# Tuning a minibinder against a DUF6908 protein

The starting design is a 94-residue helical minibinder that lies across the helices, strands and loops of its target, a DUF6908 domain-containing protein. Every structure and binding outcome here is a computer prediction, not a measurement.

Target: MANIYSRIYKKLEGLGVMDVTESVHLKSQGFMDLVIERLQENHYSLTHYFEQNGDLCPDPDMTIKIVPEMKIAEALTYQDQFCYRVVYPDLEHVNIKAKKELNAFLDQWLSNLKEQGFTWYKVPR

Starting design: YDDLSDEEFDRLYEEVARRYGFDPEGPMFVGMILTLLSGMAARASDPEERLRFRIRNARRLADFYRRRGNDEMADALDQYADRYEYRLEQLRAQ

Computed backbone of the complex, before any changes:
């Protein structure tokens, strides 16, 4: 039985996100570029950006936490041109609505990224 | 997508929000749905068509919010669309 966090983990694994050591810049014809970055152990960001006159605009940017021992993953933050949301505003609190919304979005977004043919490189150098 | 009436678009947008448990008037849903709808353009191989699709969706959402009296969000969505219109003009100039 897969819960949403296990589903997210499997989708990240299928895209090769956990294999990124520093960062990768992925292109798919006709879609916004995708940047996958390893922020620290078990923490990654996924960013679509829009470049306008040399400025990079996130559309969107998400940070994600991985728990490999349990084979689960969850969204931590979301930012775009309209809003910024955080699941854990501090060590003692969780925004339950943001947690549900961000993970539902991430789950679907990862499926879309797979369908869009985004490619990653195992050795970015 | 070009064939949807305003009423059909509004029903679809509200149904999607309900399905995923979002507030259809919340700014978070706006950005998320624009991202997800852009992915639905996977059938279009032409970069100009993909930009036009993104622009059209943002304009339709602006109209949706304007009809509901949320001019602030509608203006933000029109500005979003304007940024991609500029990109489209740059692409055409190549």
């Amino acid at each position: 039985m897969a819960n949403i966090y296990s589903r997210i983990y499997k989708k990240l694994e299928g895209l090769g996100v956990m294999d990124v050591t520093e960062s990768v810049h992925l292109k798919s014809q006709g879609f916004m570029d995708l940047v996958i970055e390893r922020l620290q152990e078990n923490h990654y960001s996924l960013t679509h950006y829009f470049e306008q006159n040399g400025d990079l605009c996130p559309d969107p940017d998400m940070t994600i936490k991985i728990v490999p021992e349990m084979k689960i993953a969850e969204a931590l933050t979301y930012q775009d041109q309209f809003c910024y949301r955080v699941v854990y505003p501090d060590l003692e609190h969780v925004n339950i609505k943001a947690k549900k919304e961000l993970n539902a979005f991430l789950d679907q977004w990862l499926s879309n990224l797979k369908e869009q043919g985004f490619t990653w490189y195992k050795v970015p150098r | 997508y070009d064939d949807l009436s305003d009423e059909e678009f509004d029903r679809l947008y509200e149904e999607v929000a309900r399905r995923y448990g979002f507030d259809p008037e919340g700014p978070m849903f706006v950005g998320m749905i624009l991202t997800l709808l852009s992915g639905m353009a996977a059938r279009a191989s032409d970069p100009e068509e993909r930009l036009r699709f993104r622009i059209r969706n943002a304009r339709r959402l602006a109209d949706f919010y304007r009809r509901r009296g949320n001019d602030e969000m509608a203006d933000a969505l029109d500005q979003y669309a304007d940024r991609y219109e500029y990109r489209l003009e740059q692409l055409r100039a190549q």

On the binder's second helix, Met28, Met32, Thr35 and Leu36 cover a patch that includes the target's Tyr78, Leu102, Phe105 and Trp109. Binder residues from the second and fourth helices surround the target's Phe82, while the third and fourth helices make polar contacts with its Asp59.

Each design applies a few swaps to the working design, the best binder so far, and is compared with it.

## 1. V30L and A76V

Q: What happens when V30L and A76V enlarge side chains on the second and fourth helices?

A: The design is predicted to bind more weakly. Val30 and Ala76 both rest against the target's Phe82, and the variant has no reliable placement. Extra bulk may crowd that ring, though either swap could be responsible. The starting design stays.

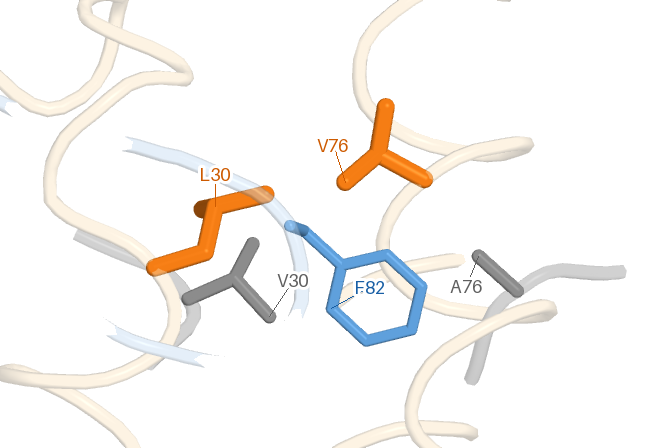
V30L and A76V beside Phe82, with old side chains in gray, new ones in orange and target residues in blue. The close-ups each come from a single predicted structure, whose polar contacts are dashed; the text follows the consensus of the predictions, so the two can differ.

## 2. L34M, T35I and R83Y

Q: How does the binder fare with L34M, T35I and R83Y?

A: Predicted affinity falls, and the swaps are dropped. Originally, Leu34 touches the target's Phe82, Thr35 lies against its Pro60, Phe105 and Trp109, and Arg83 hydrogen-bonds to its Gln81. Isoleucine removes a hydroxyl and tyrosine removes a charge, but with no dependable pose, the cause stays open.

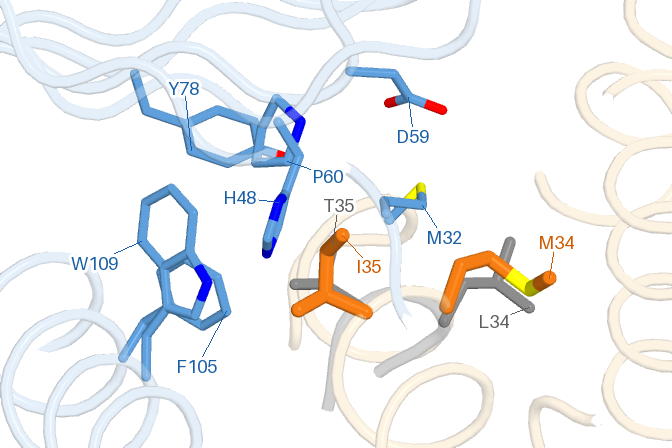
T35I and L34M near the target's Asp59, Pro60, Tyr78, Phe105 and Trp109.

## 3. M28S, V30L and M32F

Q: What about reshaping the second helix with M28S, V30L and M32F?

A: The combination is predicted to be harmful and is not kept. Met28 reaches the target's Cys83, Arg85, Glu101 and Leu102, while Met32 meets its Tyr78, Leu102 and Phe105. The model cannot settle on a pose for the variant. Serine is probably too short, and phenylalanine perhaps too rigid, to replace a flexible methionine.

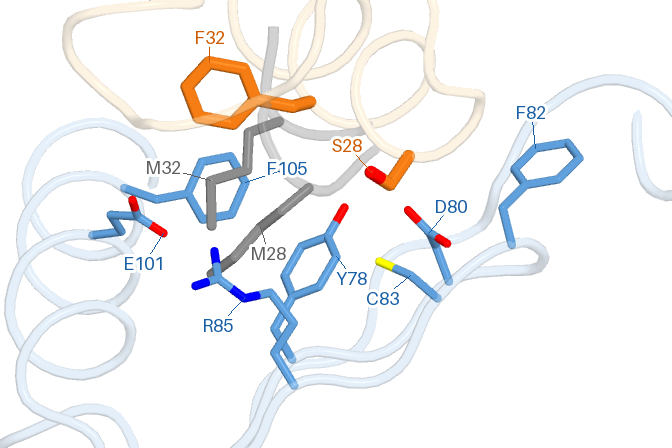
M32F and M28S among the target's Tyr78, Cys83, Arg85, Glu101 and Phe105.

## 4. P27E and R54L

Q: What comes of P27E, in a loop, together with R54L on the third helix?

A: Predicted affinity decreases, so the starting design remains. Pro27 only grazes the target's Phe82 and Cys83, but Arg54 forms a salt bridge with its Asp59, which leucine cannot do. Losing that bridge or the proline's stiffness could explain why no convincing pose emerges.

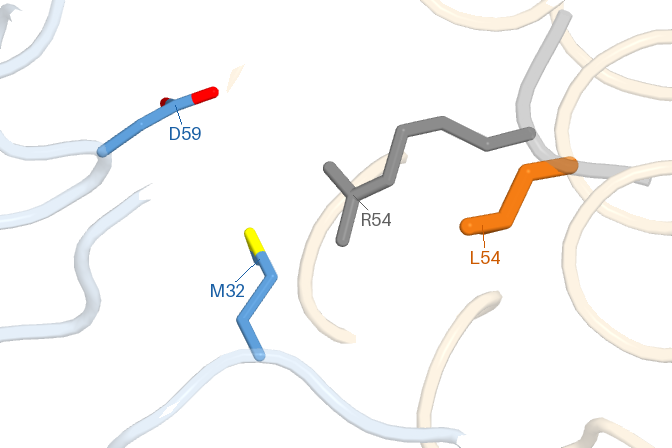
R54L near the target's Met32 and Asp59.

## 5. F22R, A76W and R83K

Q: Where do F22R, A76W and R83K take the design?

A: It is predicted to bind more weakly and is set aside. Phe22 originally leans on the target's Glu101, Ala76 on its Phe82, and Arg83 on its Gln52. The new placement is uncertain. Tryptophan may be too large at position 76, and lysine offers fewer ways to hydrogen-bond than arginine.

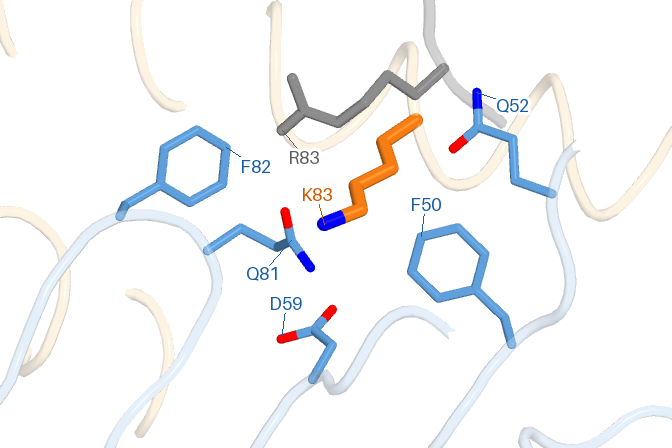
R83K with the target's Phe50, Gln52, Asp59, Gln81 and Phe82.

## 6. M32L and Y80R

Q: What is the effect of pairing M32L with Y80R?

A: Predicted affinity falls, and the starting design stays in place. Tyr80 hydrogen-bonds to the target's Asp59 and lies against its Gln81 and Phe82. Branched leucine may fit Met32's site by the target's Phe105 less well, but the variant lacks a trustworthy pose and the swaps cannot be separated.

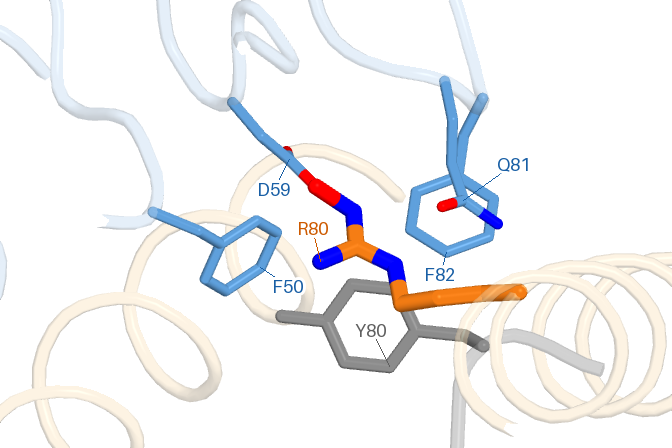
Y80R beside the target's Phe50, Asp59, Gln81 and Phe82.

## 7. G31A and R87H

Q: What do G31A on the second helix and R87H on the fourth do?

A: This design is predicted to bind more tightly and becomes the working design. Gly31 hardly reaches the target, whereas Ala31 packs against its Phe105. Alanine also generally steadies a helix. His87 meets the target's Met32, replacing Arg87's contacts with its Phe50 and Glu51 backbone.

Elsewhere, the binder's Asp23 gains a backbone hydrogen bond to the target's Glu101, and Val30 leaves the target's Phe82. Either swap could drive the gain.

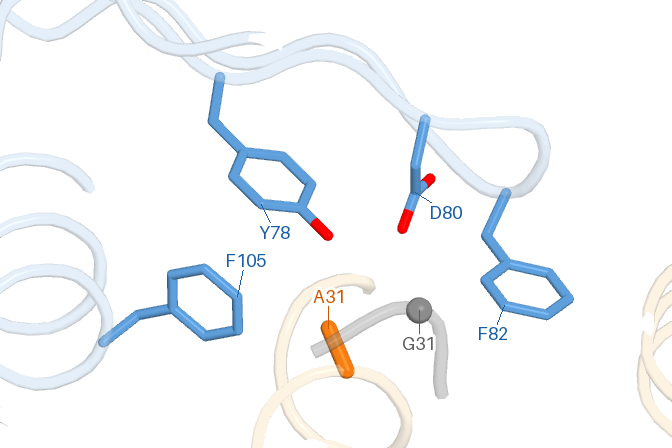
G31A among the target's Tyr78, Asp80, Phe82 and Phe105.

## 8. F22Y and V30A

Q: How much do F22Y and V30A matter?

A: Predicted affinity drops sharply, and neither is kept. Phe22 sits against the target's Glu101 and Ala104, while Val30 now has no lasting target contact. The variant cannot be placed with confidence. An added hydroxyl may not fit, or valine may support the binder's own fold, but the contacts do not say.

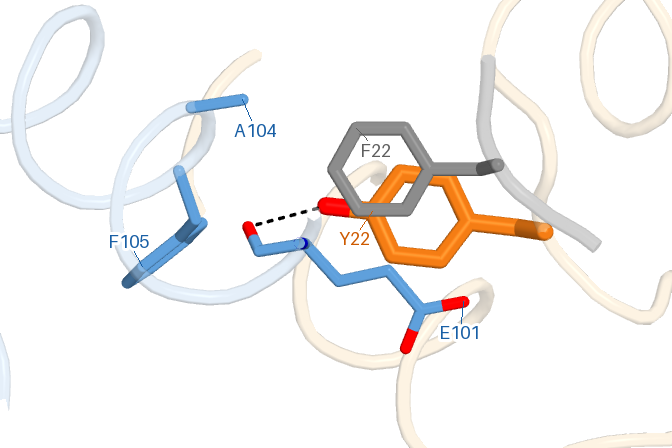
F22Y next to the target's Glu101, Ala104 and Phe105.

## 9. Y80R and Y86R

Q: What if Y80R and Y86R put two arginines on the fourth helix?

A: Predicted affinity is about unchanged, so the working design stays. Tyr80 only brushes the target's Asp59 at this stage, while Arg80 forms salt bridges with its Asp59 and Asp80. However, position 86 loosens its contact with the target's Gln52, and the binder's Tyr84 loses its hydrogen bond to Asp59. Gains and losses may cancel.

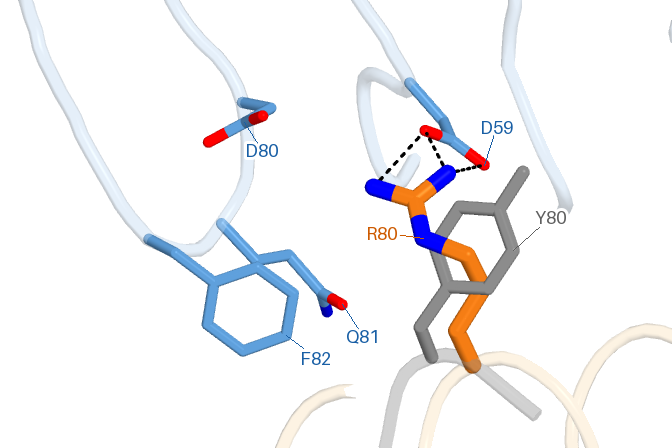
Y80R with the target's Asp59, Asp80, Gln81 and Phe82.

## 10. A44I and Q79R

Q: How do A44I, in a loop, and Q79R, on the fourth helix, turn out?

A: Together they are predicted to be helpful, and both join the working design. Position 44 has no regular target contact before or after. Gln79 has none either, but Arg79 lies against the target's Phe82. Arginine's long chain can cover an aromatic ring, which may contribute, although the isoleucine could help indirectly.

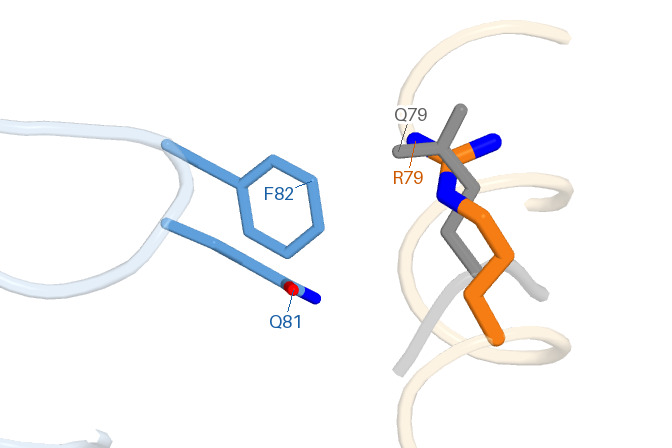
Q79R beside the target's Gln81 and Phe82.

## 11. M28K, T35G and L91T

Q: What follows from M28K, T35G and L91T?

A: The design is predicted to bind far more weakly and is discarded. Met28 nestles among the target's Tyr78, Arg85, Glu101, Leu102 and Phe105. Thr35 touches its Phe105 and Gln108, and Leu91 its Gln29. No credible pose remains. Lysine would bring charge into a partly greasy site, while glycine removes a side chain and may loosen the helix.

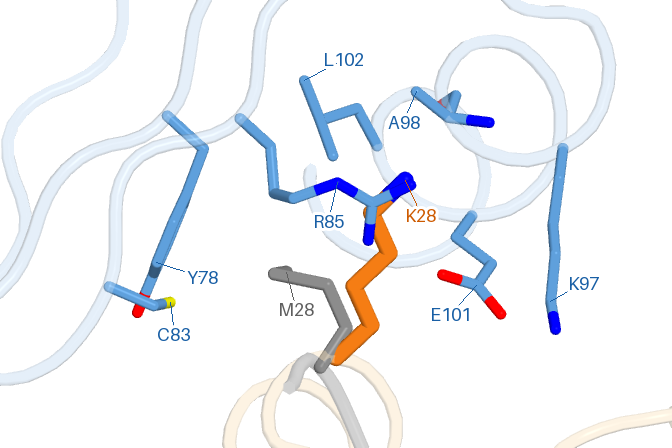
M28K, laid onto the earlier design's pose, among the target's Tyr78, Arg85, Glu101 and Leu102.

## 12. S38Y and G39F

Q: What happens when S38Y and G39F add aromatic rings to the second helix?

A: Predicted affinity decreases steeply, and the working design stands. Ser38 gives up its hydrogen bond to the target's Gln116. Tyr38 reaches the target's Phe31, Phe50, Asp55 and Cys57, while Phe39 meets its Phe31, Asn112 and Gln116. But the binder shifts, and Thr35 loses the target's Phe105 and Gln108. The rings seem to gain contacts by displacing the helix.

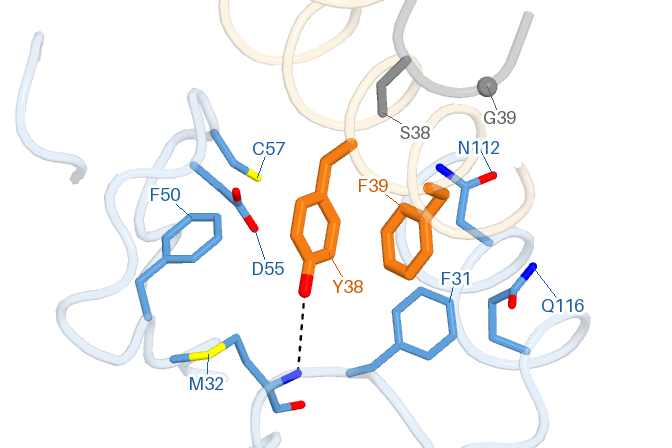
S38Y and G39F near the target's Phe31, Phe50, Asn112 and Gln116, with the old binder laid onto the new pose.

## 13. Y80D and Y84E

Q: How does the fourth helix take the acidic swaps Y80D and Y84E?

A: They are predicted to be very harmful and are left behind. The pose moves, and the binder's Asp80 makes only glancing contacts. Where Tyr84 touches the target's Met32, Glu84 instead hydrogen-bonds to the backbone of its Asp55 and Leu56, close to Asp55's negative charge. Repulsion from this acidic region is a plausible cause.

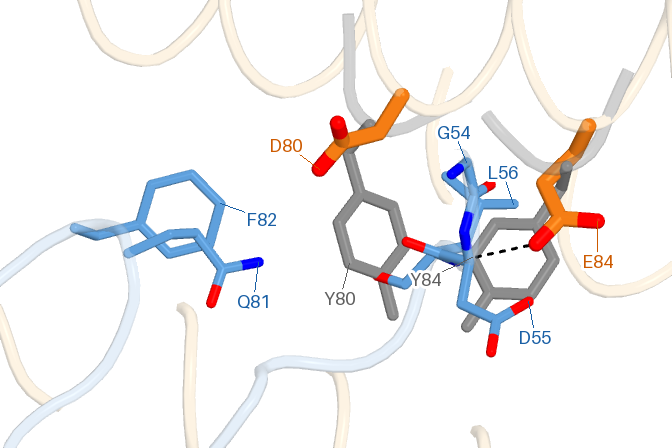
Y84E and Y80D near the target's Asp55, Leu56, Gln81 and Phe82, with the old binder laid onto the new pose.

## 14. T35N, A41S and E72R

Q: What do T35N, A41S and E72R bring?

A: Predicted affinity rises, and all three enter the working design. Asn35 keeps threonine's contacts with the target's Phe105, Gln108 and Asn112. It adds packing against Trp109 and hydrogen bonds to Asn112 and the Phe105 backbone. An amide can both donate and accept hydrogen bonds, which appears to suit this site. Positions 41 and 72 stay clear of the target, so Asn35 is the likeliest contributor, though it is not tested alone.

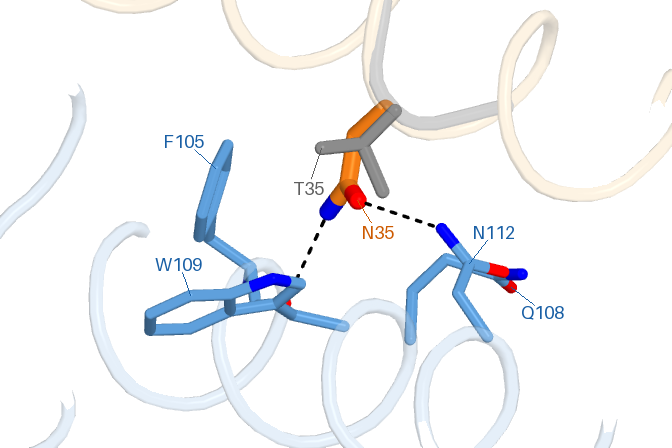
T35N among the target's Phe105, Gln108, Trp109 and Asn112.

## 15. A17Y and A58T

Q: What about A17Y on the first helix and A58T on the third?

A: Predicted affinity increases, and both are carried forward. Neither position holds a target contact before or after. Elsewhere, the binder's Ser38 backbone, Ala42 and Leu51 gain contacts with the target's Gln116, Glu115 and Gly30, respectively, while other contacts fade. The effect may be indirect, as the contacts offer no clear explanation.

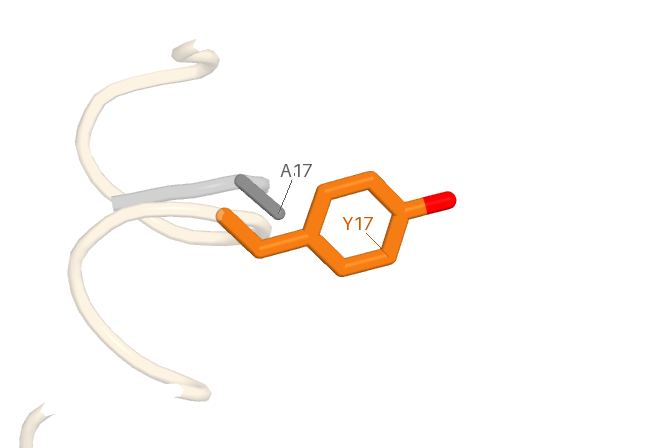
A17Y, with no target residue close enough to be drawn.

## 16. R19E and A31R

Q: What changes with R19E and A31R?

A: The pair is predicted to be harmless but no real help, and is not adopted. Position 19 stays off the interface. Ala31 by now only skims the target, whereas Arg31 forms salt bridges with its Asp59 and Asp80, hydrogen-bonds to Tyr78 and packs against Phe105. Meanwhile, the contacts gained in design 15 disappear. That loss, or the cost of burying charges, may offset the new bonds.

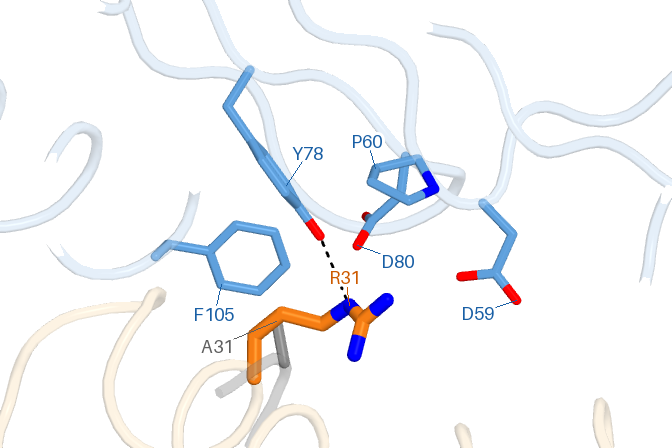
A31R among the target's Asp59, Pro60, Tyr78, Asp80 and Phe105.

## The resulting binder

The best overall is design 15, which carries A17Y, G31A, T35N, A41S, A44I, A58T, E72R, Q79R and R87H. It is predicted to bind far more tightly than the start, with a confidently modelled interface.

Final design: YDDLSDEEFDRLYEEVYRRYGFDPEGPMFVAMILNLLSGMSARISDPEERLRFRIRNTRRLADFYRRRGNDRMADALDRYADRYEYHLEQLRAQ

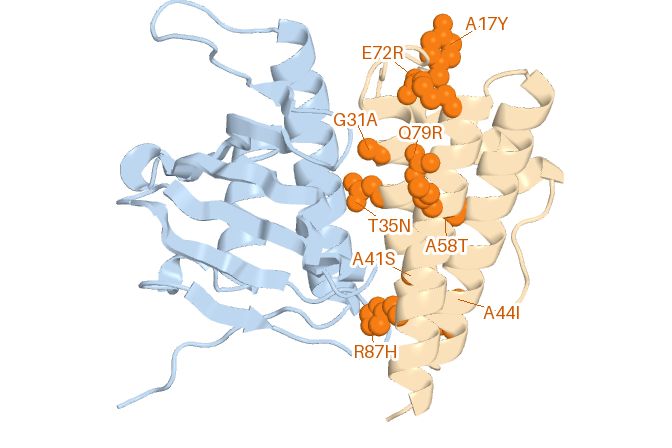
The final complex, with the target in pale blue, the binder in pale orange and side chains that differ from the start as orange spheres.

## What this target wants

Because swaps come in groups, the lessons for single positions are inferences. The predictions favor a second helix fitted closely against the target's Phe105. That means flexible, nonpolar methionines at binder positions 28 and 32, and asparagine at 35 to hydrogen-bond with the target's Asn112 and Phe105 backbone. Position 31 accepts alanine or arginine, while 38 and 39 appear best kept small. Nearby, the predictions favor retaining the binder's Phe22 and Val30.

On the fourth helix, they favor a small Ala76 beside the target's Phe82, tyrosines at 80 and 84 against its Phe50, and His87 by its Phe31 and Met32. The binder's Arg83 supplies a salt bridge to the target's Asp59 and hydrogen bonds to its Gln52 and Gln81.

The predictions argue against acids at binder positions 80 and 84, large rings at 38 and 39, and serine or lysine at 28. Extra salt bridges around the target's Asp59 and Asp80 are tolerated in some designs, but bring no clear gain in predicted affinity.